# Nanobody substitutions against an LprI-like protein

The target is the lysozyme inhibitor LprI-like N-terminal domain-containing protein from the Rhizobium/Agrobacterium group.

Target sequence: MTPVSRLIMLAGFGVMSSGHGVLAQALDCKDPKTQSDMTACAVQDFDAADKAMNAQWKITRKVFVEQDATLDDDLKGAEKALLKAQRAWIDYRDGQCEAQGFYVRGGTMEPMEVAACKAEMTKTRTKELKSLAETR

Starting nanobody, numbered sequentially along the chain: QLQLQESGPGLVKPSETLSLTCTVSGGSVSTEDTYWGWIRQPPGKGLEWIGHIDHSGSTKYNPSLENRVTISVDTSKNQFSLKLSSVTAADTAVYYCARWKSPYGYLQHRGQGTLVTVSS

The two are predicted to dock like this:
């Protein structure tokens, strides 16, 4: 859970509970209206990339589970190694993108930079996971 | 490897147009899936995104500046440029040209920066 995601999601929601005629603007990533909208769009891009990665993860994990099913018990470990790699990669992504944010530290660009970094790294990881599922 | 170098006047009069050029070496401004653009840092403040342009000529600008900003590419010189019209003292800043991987960020390269002062 990152501060960027919480902050951006709050900015992206309409204020239905106001009840006093204040209409929330819908987020339009083709034509963002504020700096906060730009950051929300970067987070939306990351959320979509993360969802795609999790879908590919299920496919790739199944392949490795099936590989283990063909092995004697003392030779199993394919799924365990894959899970270890994915957990380490998530920590790497989050740390790398936090460091990347420091290039624009002290301004309103930092949350947007972090989210964009995470989105692009996650898209790359999805391609890697797909390749692992295709290699026997 | 890829380098970005800003050039242009360091002093601009109020109401005039600030004009900067970024020269790209070690790569091409026509590279796909790459965003070329500008950020600035006013004295004592954080960095502010100005805008970018991609290989197709599609631009996106900071909504707070969009009516005053033009970013363009000159492929024959391997350069891209910033024009910011109707400047005031509030536009005094260090200006950097930059390259991003995504239309939302992921800064890959940044120039050394050039101070532009808006003064009578």
């Amino acid at each position: 859970m990152t501060p960027v995601s919480r902050l951006i999601m709050l900015a992206g929601f309409g204020v239905m509970s106001s009840g006093h005629g204040v209409l929330a603007q819908a987020l339009d990533c083709k034509d963002p209206k504020t700096q906060s909208d730009m950051t929300a769009c970067a987070v939306q891009d990351f959320d979509a990339a993360d969802k795609a990665m999790n879908a590919q993860w299920k496919i790739t994990r199944k392949v490795f589970v099936e590989q283990d099913a063909t092995l004697d018990d003392d030779l199993k470990g394919a799924e365990k190694a894959l899970l270890k790699a994915q957990r380490a990669w998530i920590d790497y992504r989050d740390g790398q993108c936090e460091a990347q944010g420091f290039y624009v530290r002290g301004g309103t660009m930092e949350p947007m930079e972090v989210a964009a970094c995470k989105a692009e790294m996650t898209k790359t990881r999805t391609k890697e996971l797909k390749s692992l599922a295709e290699t026997r | 490897q890829l380098q970005l170098q800003e050039s242009g006047p360091g002093l601009v009069k109020p109401s005039e147009t600030l004009s900067l050029t970024c020269t790209v070496s070690g790569g091409s401004v026509s590279t796909e899936d790459t965003y070329w653009g500008w950020i600035r840092q006013p004295p004592g403040k954080g960095l502010e995104w100005i805008g970018h342009i991609d290989h197709s000529g599609s631009t996106k600008y900071n909504p707070s500046l969009e009516n005053r900003v033009t970013i363009s590419v000159d492929t024959s010189k391997n350069q891209f440029s910033l024009k910011l019209s109707s400047v005031t003292a509030a536009d005094t800043a260090v200006y950097y040209c930059a390259r991003w991987k995504s239309p939302y960020g992921y800064l890959q390269h940044r120039g050394q920066g050039t101070l532009v002062t808006v003064s009578s």

All structures and binding outcomes here are computed predictions, not measurements.

## 1. S102G

Binder S102, in CDR3, rests against target E120. Would S102G leave the nanobody binding any differently from the starting design?

Prediction: Yes, more strongly, and this variant becomes the reference, the best design so far. Glycine only grazes E120. Binder W49, K60 and P63 gain contacts with target M112, M38 and P32, respectively, while binder Y106 loses target A116. A more flexible loop may let the framework settle closer.

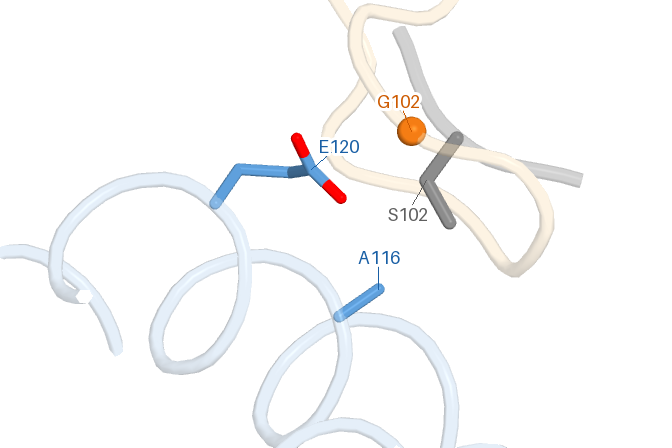
S102G, with the old side chain in gray, the new residue in orange, and target A116 and E120 in blue. Only one of the repeated predictions is pictured each time, with dashes for its possible hydrogen bonds; some don't hold up in repeat predictions, and the text doesn't count them.

## 2. Y35A

Binder Y35, in CDR1, has no consistent contact with the target. Would the Y35A variant be a stronger or a weaker candidate for binding?

Prediction: Much weaker, it seems, so the reference stands. No reliable bound arrangement emerges. Direct contacts do not explain this, though the ring may support the neighboring loops in this design.

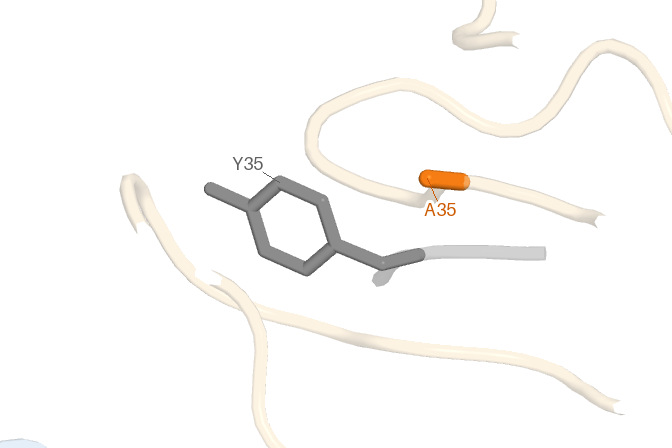
Y35A, with no target residue near enough to be drawn.

## 3. T34M+W100V

Binder T34, in CDR1, makes no lasting target contact, and binder W100, in CDR3, only brushes target E113. How would binding shift if the nanobody took on T34M+W100V?

Prediction: It would probably strengthen, and both substitutions join S102G in the reference. Neither new residue touches the target steadily, but binder Y106 regains target A116. The benefit may come from repacking within the binder's loops, and cannot be assigned to either substitution alone.

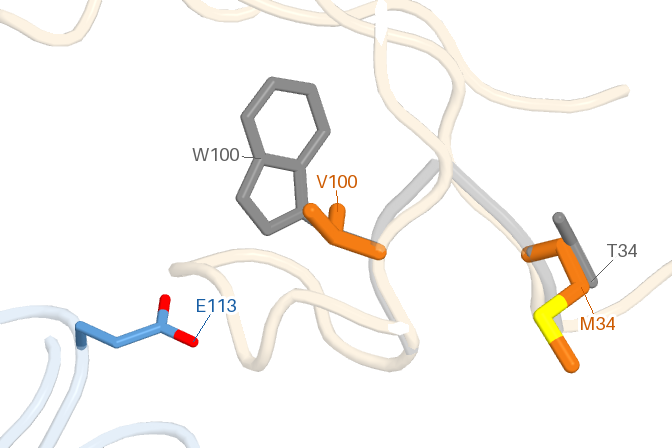
T34M+W100V, shown with target E113.

## 4. Y104R

Binder Y104, in CDR3, lies against M38, C41, A42 and D45 on a target helix. Does Y104R raise binding?

Prediction: It doesn't; it sharply lowers expected binding and is dropped. The variant has no dependable placement on the target. Arginine could in principle pair with D45, but a flexible, charged chain probably suits the rest of this largely nonpolar patch poorly.

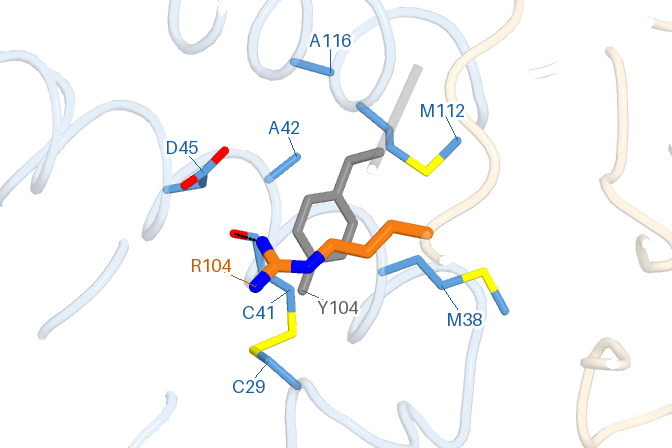
Y104R, with target residues including M38, C41, A42 and D45.

## 5. Y104I

Isoleucine offers a nonpolar replacement for binder Y104 beside target M38, C41, A42 and D45. Does Y104I compromise binding?

Prediction: Yes, modelled binding is severely compromised, and tyrosine stays. No convincing complex forms. Hydrophobicity alone seems insufficient, perhaps because a short, branched side chain cannot cover the surface that a flat ring does.

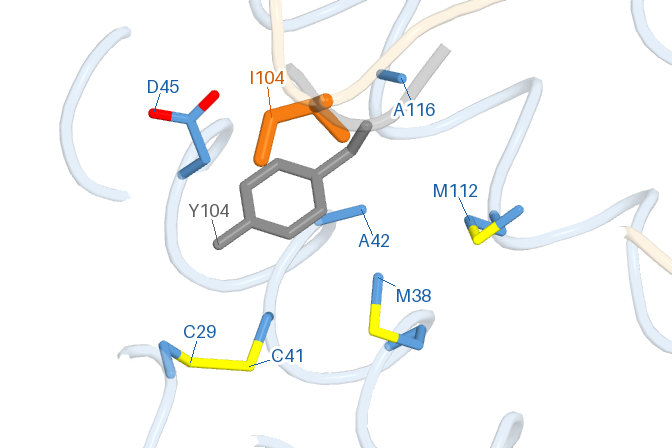
Y104I beside target M38, C41, A42, D45 and their neighbors.

## 6. Y104V+L107Y

Binder Y104 contacts target M38, C41, A42 and D45, while the backbone of binder L107, also in CDR3, hydrogen-bonds to target Q100 and E113. Would Y104V+L107Y bind any differently from the reference?

Prediction: Yes, far more weakly, so neither substitution is kept. The nanobody's bound position becomes uncertain. Valine may be too small for its patch, and tyrosine may crowd the backbone bonds, but their effects cannot be separated here.

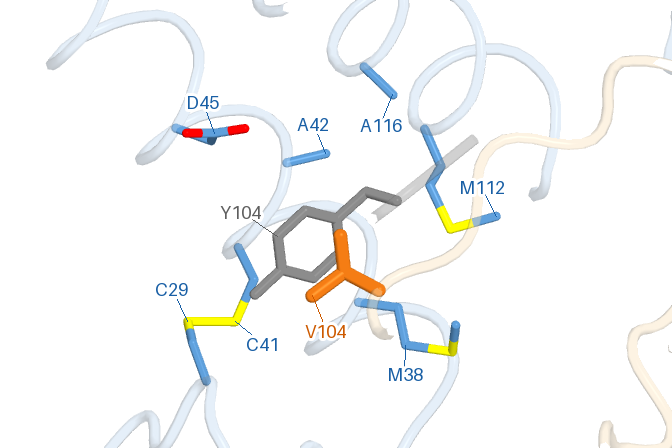
Y104V from this pair, with target residues including M38, C41, A42 and D45.

## 7. Y35A

In the reference, which now carries T34M+W100V+S102G, binder Y35 still lacks a consistent target contact. Would Y35A make this design a stronger or a weaker candidate?

Prediction: Stronger, it seems, and Y35A enters the reference. Alanine makes no steady contact either, but binder framework residue L47 gains a backbone-to-backbone hydrogen bond with target T108. Binder Y106 loses its backbone bond to target E113 and its contact with target M121.

Only T34M+W100V distinguishes this design from variant 2, so that pair reverses the substitution's predicted effect. Perhaps the altered loops no longer need the ring's support, and removing it lets the binder reseat.

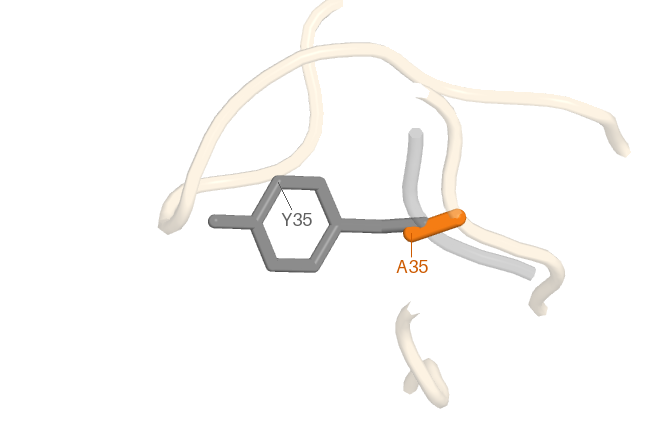
Y35A, with no target residue within drawing range.

## 8. Y104F

Binder Y104 now touches target M112 as well as M38, C41, A42 and D45. How would binding shift with Y104F?

Prediction: It would probably not shift appreciably, and the reference keeps tyrosine. Phenylalanine meets the same target residues, and binder P63 picks up target P32. The ring appears to do the work, with the hydroxyl adding little.

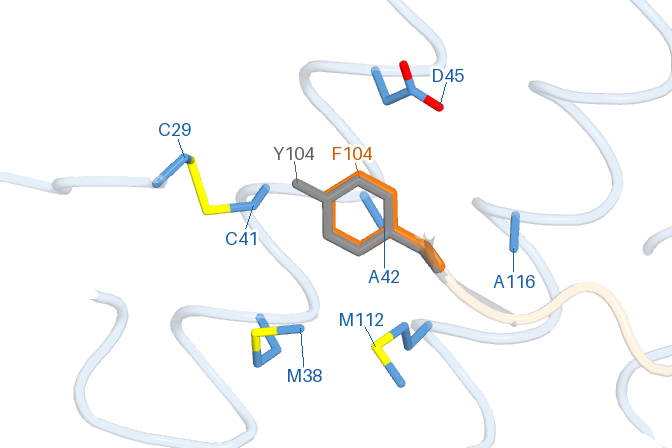
Y104F among target residues including M38, C41, A42, D45 and M112.

## 9. Y104M

Methionine would put a flexible, nonpolar chain where binder Y104 meets target M38, C41, A42, D45 and M112. Does Y104M raise binding?

Prediction: It doesn't; computed binding falls steeply, and the reference is unchanged. Methionine retains target C41, A42 and D45 and reaches A116, but loses M38 and M112. The bond between binder L47 and target T108 also disappears. A broad, rigid ring seems necessary to span this patch.

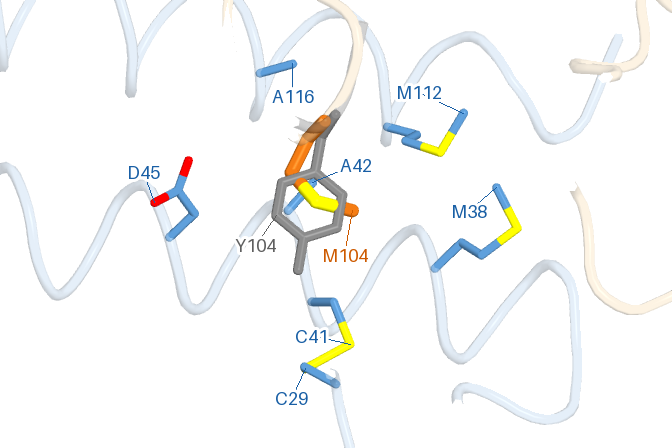
Y104M, with target residues including M38, D45, M112 and A116.

## 10. G102R+L107Y

Binder G102 lightly touches target E120, and binder L107 bonds through its backbone to target Q100 and E113. Does G102R+L107Y compromise binding?

Prediction: Yes, expected binding suffers greatly, and the pair is discarded. There is no trustworthy complex to inspect. Although arginine complements the charge of E120, it sacrifices glycine's compactness and flexibility. L107Y also appears in variant 6, but neither variant isolates its effect.

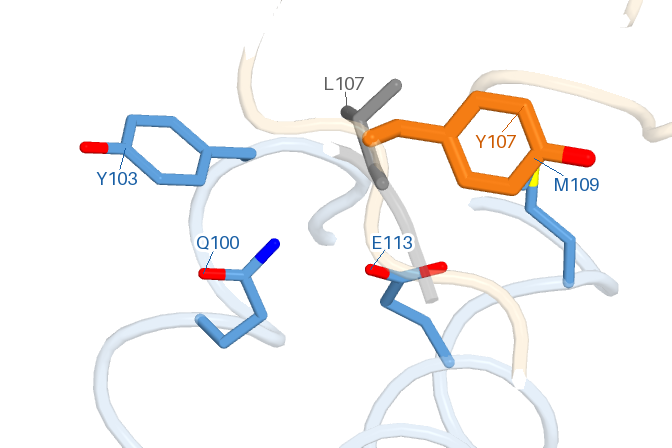
L107Y from this variant, laid onto the earlier design's pose, with target Q100, Y103, M109 and E113.

## 11. P103K

Binder P103, in CDR3, makes only glancing contact with target D45, E120 and K123. Would P103K leave the nanobody binding any differently from the reference?

Prediction: Yes, much more weakly, so proline stays. Lysine merely skims target E120, and binder L47 loses its bond to target T108. Proline may matter for shaping the turn that presents binder Y104, a role that nearby acidic residues would not help lysine fill.

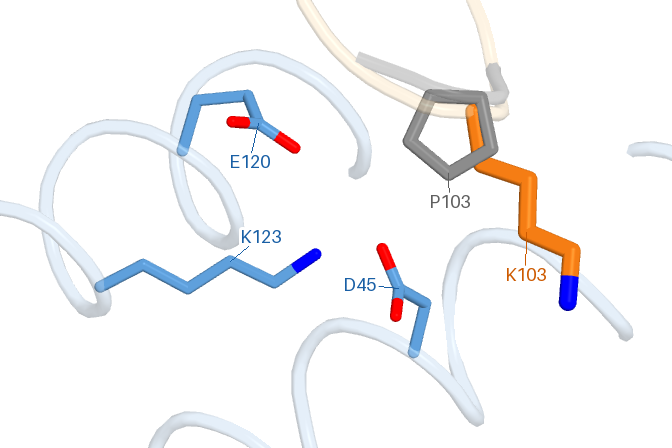
P103K, with target D45, E120 and K123.

## 12. K101F+Y106E

In CDR3, binder K101 leans on target E120, and binder Y106 sits against target Q100, A116, C117 and E120. Would K101F+Y106E be a stronger or a weaker candidate?

Prediction: Far weaker, it seems, and it is not carried forward. No well-defined binding mode emerges. The pair removes a positive charge near E120 and replaces a well-packed ring with an acid. Repulsion and lost packing are both plausible, and either substitution could be responsible.

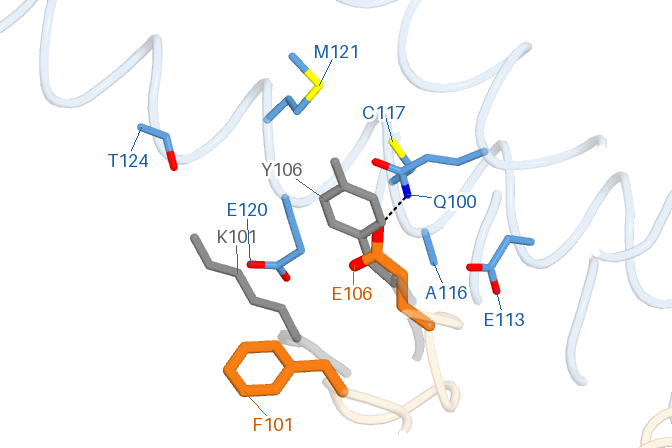
K101F+Y106E, with target residues including Q100, A116, C117 and E120.

## 13. L107N

Binder L107 engages target Q100 and E113 through backbone hydrogen bonds. How would binding shift if the nanobody took on L107N?

Prediction: It would likely weaken greatly, so leucine remains. Asparagine preserves those bonds and adds packing and a side-chain hydrogen bond with E113. Binder P63 gains target P32, while binder L47 loses its bond to target T108. The added contacts may not repay the cost of burying a polar group or disturbing the binder's seating.

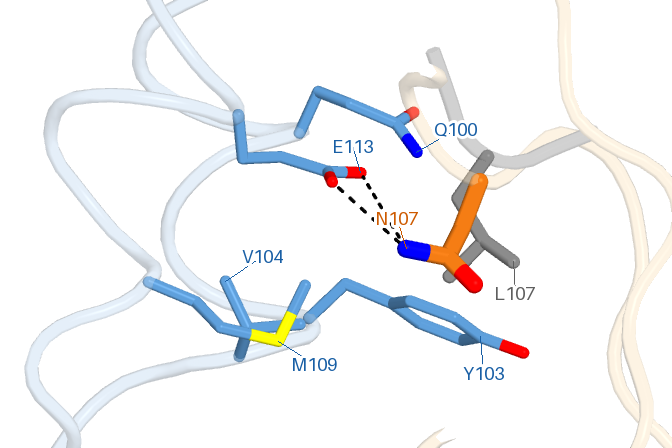
L107N, with target Q100, Y103, V104, M109 and E113.

## 14. Y104I

With Y35A in the reference, binder Y104 covers target M38, C41, A42, D45 and M112. Does Y104I compromise binding in this setting?

Prediction: Yes, modelled binding is again far weaker, and the reference holds. As in variant 5, the nanobody cannot be placed reliably. The apparent need for a ring persists with or without Y35A.

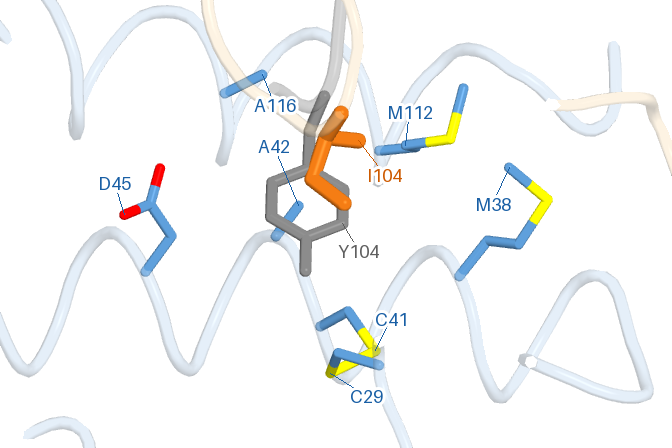
Y104I, with target residues including M38, C41, A42, D45 and M112.

## 15. Y104F+L107H

Binder Y104 rests on target M38, C41, A42, D45 and M112, and the backbone of binder L107 bonds to target Q100 and E113. Does Y104F+L107H raise binding?

Prediction: It doesn't; predicted binding drops sharply, and the pair is rejected. Histidine keeps the backbone bonds, adds a hydrogen bond to target E113 and touches target M109. Phenylalanine holds only target C41, A42 and D45. Binder K60 gains target M38 and binder N62 hydrogen-bonds to target Q35, but binder L47 loses target T108. Since Y104F alone is neutral, L107H is the likely cause, perhaps by shifting how the binder sits.

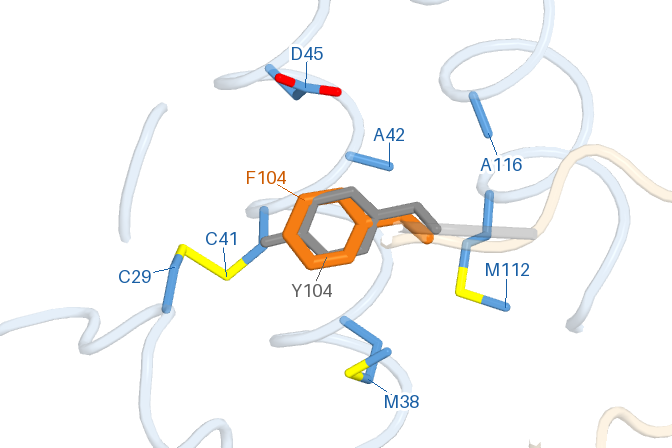
Y104F from this pair, with target residues including M38, C41, A42, D45 and M112.

## What the predictions favor

The best design is variant 7, carrying T34M+Y35A+W100V+S102G. It is predicted to bind far better than the starting nanobody, and its interface is modelled with confidence.

Final sequence: QLQLQESGPGLVKPSETLSLTCTVSGGSVSTEDMAWGWIRQPPGKGLEWIGHIDHSGSTKYNPSLENRVTISVDTSKNQFSLKLSSVTAADTAVYYCARVKGPYGYLQHRGQGTLVTVSS

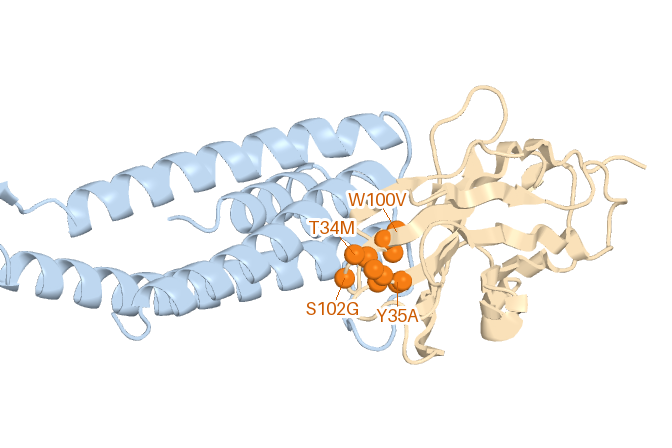
The final complex, with the target in pale blue, the binder in pale orange and side chains that differ from the start as orange spheres.

The predictions favor an interface shared between CDR3 and the framework. In the binder's framework, I39 meets target M109, W49 meets target M38, M109 and M112, and P63 meets target K33, T34 and M38. Binder L47 touches target V104 and bonds to the backbone of target T108, a bond that several much weaker variants lose.

In CDR3, the predictions favor tyrosine or phenylalanine at binder position 104, spanning target M38, C41, A42, D45 and M112. They also favor glycine at 102, proline at 103 and leucine at 107, whose backbone bonds to target Q100 and E113. Binder K101 and Y106, both beside target E120, are worth retaining, though they are only changed together. Away from the main contacts, alanine at binder position 35 is favored alongside T34M+W100V.

The changes to avoid, by these predictions, are Y35A without that pair, nonaromatic residues at binder position 104, lysine at 103, and polar replacements at 107, even when they add a hydrogen bond to the target.